Researcher: Which surface of the target does the binder cover?

Modeller: A mixed patch on the bacterial molybdenum cofactor biosynthesis protein MoaD. An exposed phenylalanine sits in a loop beside two arginines, with helices nearby and a largely nonpolar stretch running into the C-terminal tail. All structures and binding outcomes here come from computation, not experiment.

Researcher: The target sequence is: MSVIVRIPTALRKITADQDRVPADGASLSQCIASLETSYPGLKERLCDEAGEIRRFVNVYVNGEDVRFLQGLATPLNDGDEVSIVPAVAGGRTAWP

The starting nanobody, our first template, is: QVQLQESGGGLVQPGGSLRLSCAASGRTSSNDVTSWFRQAPGKEREFVAVALLSVDLIFYADSVQGRFTVSRDDAKNTVYLQMNSLKPEDTAVYYCAIEPESSPGGEFPYWGQGTQVTVSS

The predicted pose of the binder on its target:
């Protein structure tokens, strides 16, 4: 599966200032592994040592928060858009 | 048991700069999340920045992006907020907070006394 990942400003030093990069994977976890291969250092910023998405980072697939889908197991299709944003910008409240 | 001490606030003209400090004592984890908030009189407390500095991951509120920078002095357990190109709308009491790594999220157990920043001509 070939997808486009939107990169927040905070991570663009790793992606050479690209705000959109391609990635591959049948699932979000595979997509993150593909991103790490292309841009070493991305996975450790997005995920904790247990491999879970960090609490202050949100990931959306076609506008829907993956925490309400299947998390890292969320399936991806060709042409899907994956967005990485801070939780405070994408949450229901400004900050806890 | 973490204690936080903010400092560095003051009165500055528009376009000026200030650097705020958040000194932590008793801190034991590099994976704690450090945040800055601000509250202007009569307004709700507002997010300014959140940082996990061990992996150099820092998010800013849109209103301060490009003007404010978070950094850390590891030897002093101190986090800084460098505020450049200050505007009257930046006037507020500024607070730092720490969310421990083991926290379930969404809560900051400490709000220090804060440091006043006033941007006025």
């Amino acid at each position: 599966m070939s997808v486009i990942v939107r990169i927040p400003t905070a991570l663009r030093k790793i992606t050479a200032d690209q705000d959109r990069v391609p990635a591959d994977g049948a699932s979000l976890s595979q997509c993150i592994a593909s991103l790490e291969t292309s841009y070493p250092g991305l996975k450790e910023r997005l995920c904790d040592e247990a491999g879970e998405i960090r609490r202050f980072v949100n990931v959306y697939v076609n506008g829907e928060d993956v925490r309400f889908l299947q998390g890292l197991a969320t399936p991806l299709n060709d042409g899907d858009e994956v967005s990485i944003v801070p939780a405070v910008a994408g949450g229901r409240t400004a900050w806890p | 048991q973490v204690q936080l001490q903010e400092s560095g606030g003051g009165l500055v003209q528009p376009g000026g700069s200030l650097r705020l400090s958040c000194a932590a004592s008793g801190r034991t984890s590099s994976n704690d999340v450090t945040s800055w908030f601000r509250q202007a009189p009569g307004k709700e407390r507002e997010f300014v920045a959140v940082a996990l500095l061990s992996v150099d991951l820092i998010f800013y509120a849109d209103s301060v992006q490009g003007r404010f920078t978070v950094s850390r002095d590891d030897a002093k357990n101190t986090v800084y907020l460098q505020m450049n190109s200050l505007k009257p709308e930046d006037t507020a009491v500024y607070y730092c907070a720490i969310e421990p790594e083991s926290s379930p999220g969404g809560e900051f157990p400490y709000w220090g006394q804060g440091t006043q920043v006033t941007v006025s001509s």

Numbering runs sequentially along each chain, with no antibody scheme. How does the variant with Val33Arg in CDR1 and Ile58Lys in CDR2 fare?

Modeller: It ranks far worse than the template, meaning the best design so far. Val33 rests against the target's Phe56, while Ile58 only grazes target Ala10. With long, charged side chains at both, no reliable binding pose emerges, and neither substitution can be blamed alone.

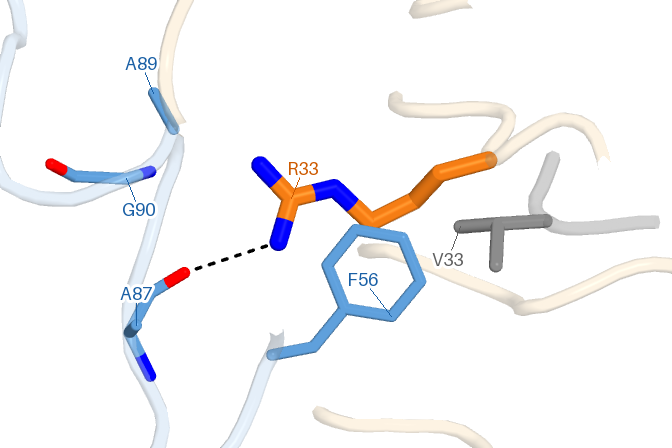
Val33Arg near target Phe56, Ala87 and Ala89, with the old side chain gray, the new one orange and target residues blue. In every panel, a dashed line is a polar contact in that particular model; the text goes by what most predictions agree on, which may be fewer bonds.

Researcher: What about Phe108Tyr in CDR3?

Modeller: Predicted binding is essentially unchanged. Phe108 has no consistent contact, and the tyrosine reaches Ala94 in the target's tail, apparently to little effect. The template keeps phenylalanine.

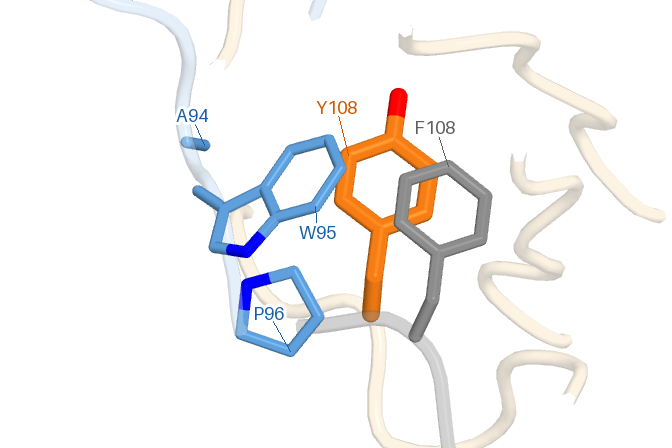
Phe108Tyr beside target Ala94, Trp95 and Pro96.

Researcher: And Phe59Ser in CDR2 with Pro104Phe in CDR3?

Modeller: That variant underperforms badly in silico, with no dependable pose. Phe59 lies against the target's Pro8, Ala10, Phe56, Val57 and Pro86, a nonpolar patch that serine is too small to cover. Pro104 only brushes target Arg55, but replacing it could reshape the loop, so either substitution may contribute.

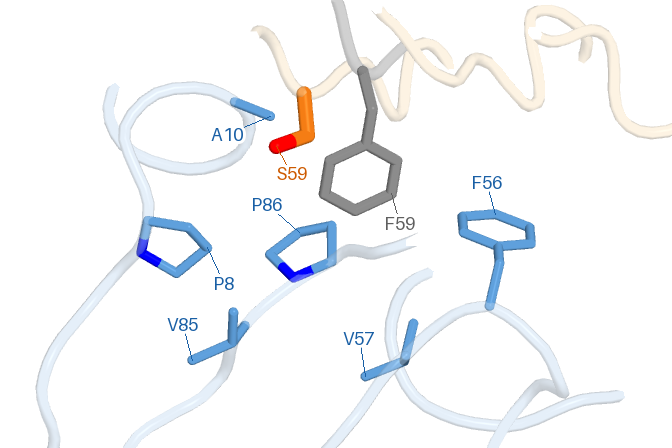
Phe59Ser among target Pro8, Ala10, Phe56, Val57 and Pro86.

Researcher: What does Phe59Asp do alone?

Modeller: Predicted binding is far weaker, and again the binder cannot be placed with confidence. Aspartate removes the ring and offers a charge to a greasy surface. I infer that this position needs nonpolar bulk.

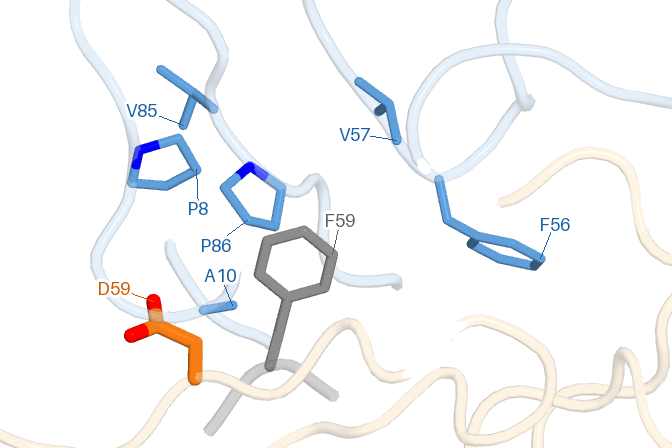
Phe59Asp facing target Pro8, Ala10, Phe56, Val57 and Pro86.

Researcher: How about Leu52Asp in CDR2?

Modeller: It ranks worse. Leu52 leans on the target's Arg54 and Phe56. Aspartate still touches Phe56 and forms a salt bridge with Arg54, while the binder's Phe37 trades target Trp95 for Thr93. The salt bridge perhaps fails to repay the cost of stripping water from a carboxylate beside an aromatic ring.

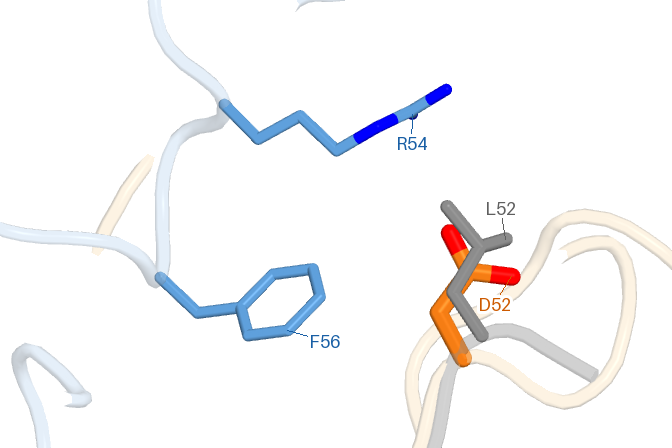
Leu52Asp with target Arg54 and Phe56.

Researcher: Next, Val55Asp in CDR2 with Gly105Ser in CDR3?

Modeller: The pair is expected to hurt greatly, and no credible pose results. Val55 sits against the target's helical Glu44 and Arg45, with a backbone hydrogen bond to the latter. Gly105 hardly meets target Arg55. Aspartate might be repelled by Glu44, or serine might restrict CDR3, but this variant cannot separate the two.

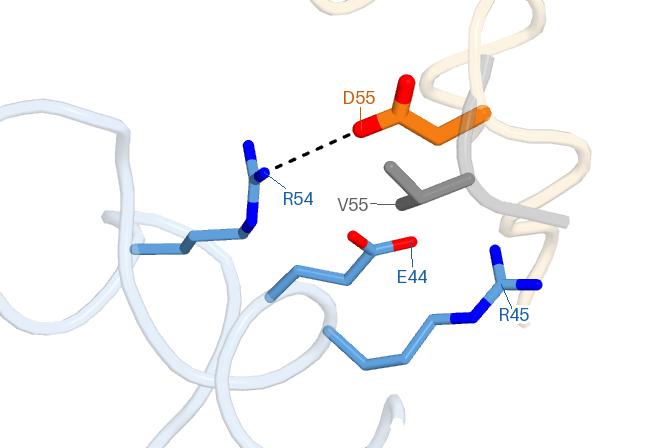
Val55Asp near target Glu44, Arg45 and Arg54.

Researcher: And Leu52Tyr?

Modeller: Predicted binding is stronger, and this becomes the template. Tyrosine keeps leucine's contacts with target Arg54 and Phe56 and adds hydrogen bonds to the backbone of Arg55 and Phe56. A ring with a polar tip plausibly suits a spot offering both flat side chains and accessible backbone. The binder's Leu57 and Phe59 lose touch with Phe56, and its Glu101 no longer lies close to the like-charged target Glu49.

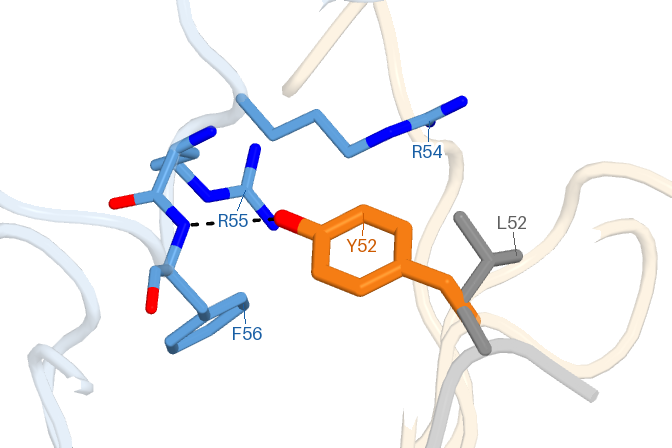
Leu52Tyr with target Arg54, Arg55 and Phe56.

Researcher: What happens with Glu99Ser and Gly106Arg, both in CDR3?

Modeller: Together they outperform the template by a wide margin in silico, and both carry forward. Glu99's salt bridge with target Arg55 gives way to a serine hydrogen bond and contact with Phe56. Where Gly106 has no stable contact, arginine lies along target Phe56 and Ala87 and hydrogen-bonds to Asn58 and the Arg55 backbone, despite the positive Arg67 nearby.

The binder's Pro100 and Gly105 also gain backbone hydrogen bonds to Arg55, and Phe108 meets Phe56. The whole loop seems to seat better, though the credit cannot be divided here.

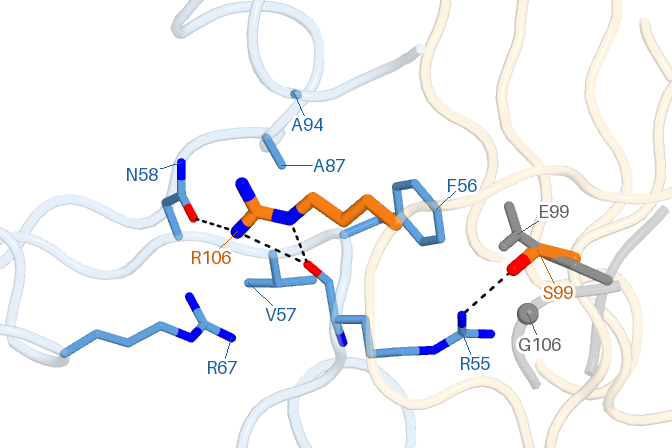
Gly106Arg and Glu99Ser near target Arg55, Phe56, Asn58, Arg67 and Ala87, with the old binder laid onto the new pose.

Researcher: How does Ser99His compare?

Modeller: It is expected to hurt. Histidine still touches target Phe56, but serine's hydrogen bond to Arg55 disappears, as does the backbone bond from neighbouring Pro100. A small hydroxyl side chain probably lets the loop approach Arg55 more closely.

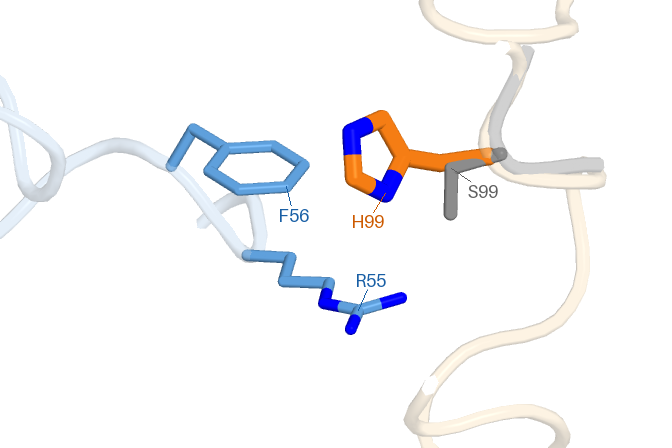
Ser99His beside target Arg55 and Phe56.

Researcher: And Tyr52Leu with Ser99Asp?

Modeller: This variant ranks far worse. Leucine keeps the contacts with target Arg54 and Phe56 but cannot make tyrosine's bonds to the backbone. Asp99 forms a salt bridge with Arg55 but leaves Phe56. The pose shifts, and the binder's Arg106 loses its hold on Phe56, Ala87 and the Arg55 backbone. The new charge pair evidently does not offset these losses.

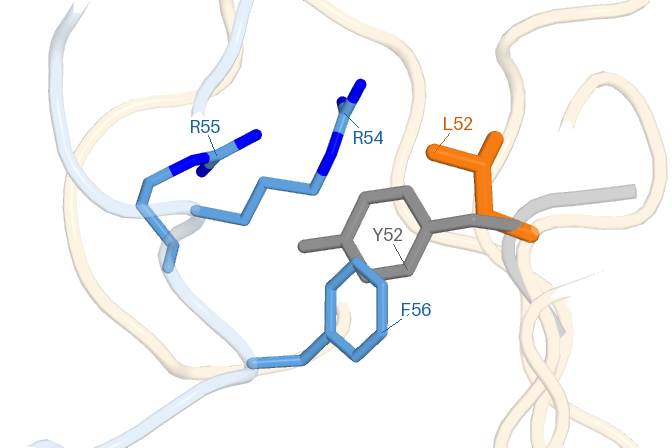
Tyr52Leu with target Arg54, Arg55 and Phe56.

Researcher: What about Tyr52Phe with Arg106Gln?

Modeller: Predicted binding is much weaker. Phe52 rests on target Arg54, Arg55 and Phe56, but without a hydroxyl it loses the hydrogen bonds to their loop's backbone. Gln106 retains only the Phe56 contact, giving up Ala87, Asn58 and the Arg55 backbone. Lost polar anchoring is a likely cause, though each substitution's share is unknown.

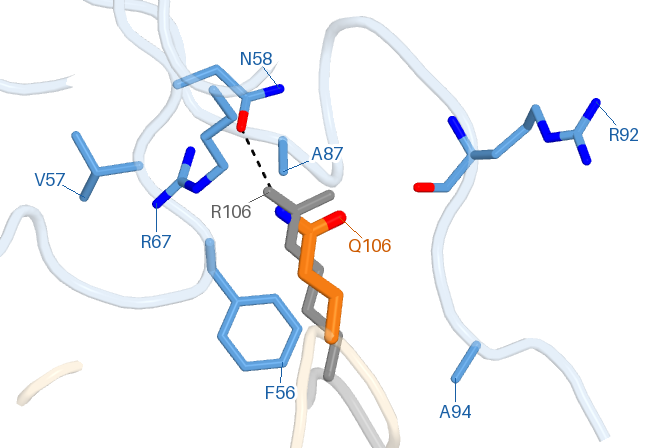
Arg106Gln near target Phe56, Asn58, Arg67 and Ala87.

Researcher: And Tyr52Glu with Ser99Tyr?

Modeller: The combination underperforms heavily in silico. Glu52 forms a salt bridge with target Arg54 but loses Phe56 and the bonds to the backbone. Tyr99 lies against Arg55 and Phe56 without serine's hydrogen bond. This echoes the single substitutions Leu52Asp and Ser99His, although either change could dominate here.

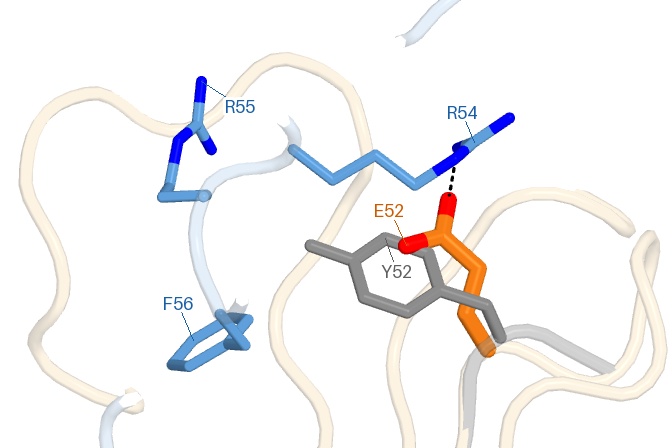
Tyr52Glu with target Arg54, Arg55 and Phe56.

Researcher: How do Val50Trp and Leu57Phe in CDR2 fare?

Modeller: They rank better, and both enter the template. Val50 touches target Phe56 and Val88, whereas tryptophan spans Phe56 and Pro86 and hydrogen-bonds to the Ala87 backbone. Phe57 keeps leucine's contacts with target Leu11 and Arg45 and extends to the target's Ala10 and Val57, which the binder's Phe59 gives up. The binder's Asn31 also gains hydrogen bonds to target Glu49 and Arg54. The larger rings probably fill this mostly nonpolar region better, but the gain belongs to the pair.

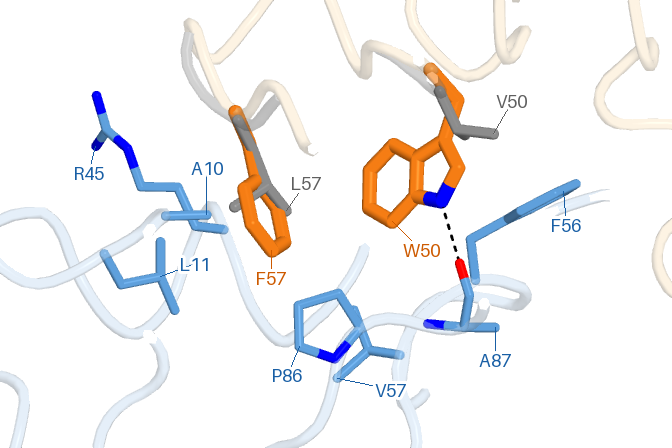
Leu57Phe and Val50Trp with target Ala10, Leu11, Arg45, Phe56, Val57, Pro86 and Ala87.

Researcher: What about Asn31Tyr with Val33Lys in CDR1?

Modeller: They are expected to hurt severely, leaving no trustworthy pose. Tyrosine replaces the compact amide that bonds to target Glu49 and Arg54, and lysine puts a charge where valine meets Phe56. Both variants with a positive residue at 33 lose the pose, which is suggestive, but each carries a second substitution.

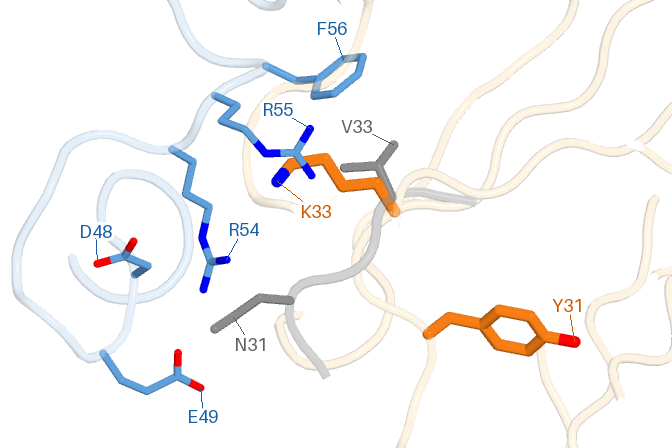
Asn31Tyr and Val33Lys near target Glu49, Arg54 and Phe56, with the variant laid onto the earlier design's pose.

Researcher: And Val33Ile alone?

Modeller: Predicted binding is weaker. Isoleucine touches target Phe56 just as valine does, yet the binder's Asn31 loses its hydrogen bonds to Glu49 and Arg54. Perhaps the extra methylene nudges CDR1 out of place, which would mean there is little spare room here.

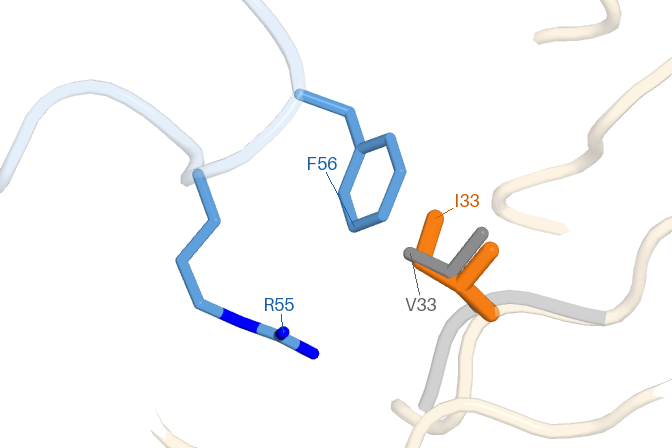
Val33Ile beside target Arg55 and Phe56.

Researcher: What does Arg106Ser do?

Modeller: It ranks far worse. Serine still touches target Phe56 and Ala87 but loses the hydrogen bonds to Asn58 and the Arg55 backbone. Elsewhere, Tyr52 gains a bond to target Arg54, but Asn31 loses its bonds and Trp50 leaves target Pro86. This single substitution shows that arginine matters to the prediction, probably through its reach and hydrogen-bond donors, which glutamine does not reproduce either.

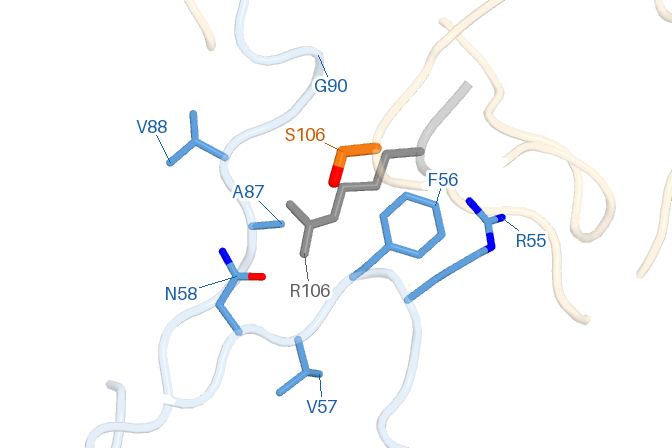
Arg106Ser near target Arg55, Phe56, Asn58 and Ala87.

Researcher: Which design is best overall?

Modeller: The template carrying Val50Trp, Leu52Tyr, Leu57Phe, Glu99Ser and Gly106Arg. It ranks far better than the start, and its interface is predicted with confidence.

Its sequence is: QVQLQESGGGLVQPGGSLRLSCAASGRTSSNDVTSWFRQAPGKEREFVAWAYLSVDFIFYADSVQGRFTVSRDDAKNTVYLQMNSLKPEDTAVYYCAISPESSPGREFPYWGQGTQVTVSS

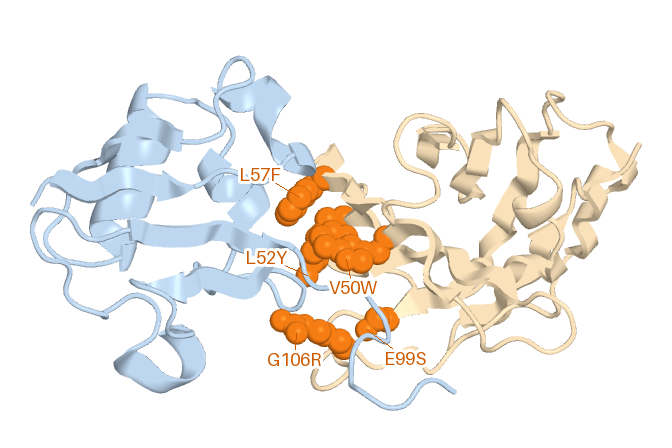
The whole final complex, with the target pale blue, the binder pale orange and side chains that differ from the start as orange spheres.

Researcher: So what does this target want from a binder?

Modeller: The predictions favor surrounding the target's Phe56 while hydrogen-bonding to the backbone around it. On the binder, that means tyrosine at 52 for its ring and hydroxyl, arginine at 106 to reach target Asn58 and the Arg55 backbone, and a small, polar serine at 99. Valine is preferred at 33, with Asn31 bonding to target Glu49 and Arg54.

They also favor aromatic bulk over the neighbouring nonpolar surface: Trp50 and Phe57 as a pair, and Phe59, which ends up against target Pro86, Ala87 and Val88. The binder's Val55 meets the target helix at Glu44, while framework residues Phe37, Arg45, Phe47 and Trp111 cover the target's tail.

The predictions argue against small or charged residues at 59, larger ones at 33 or 99, and shorter ones at 106. They also discourage adding acids simply because the target displays arginines: the variants that gain a salt bridge from position 52 or 99 all rank worse than their templates.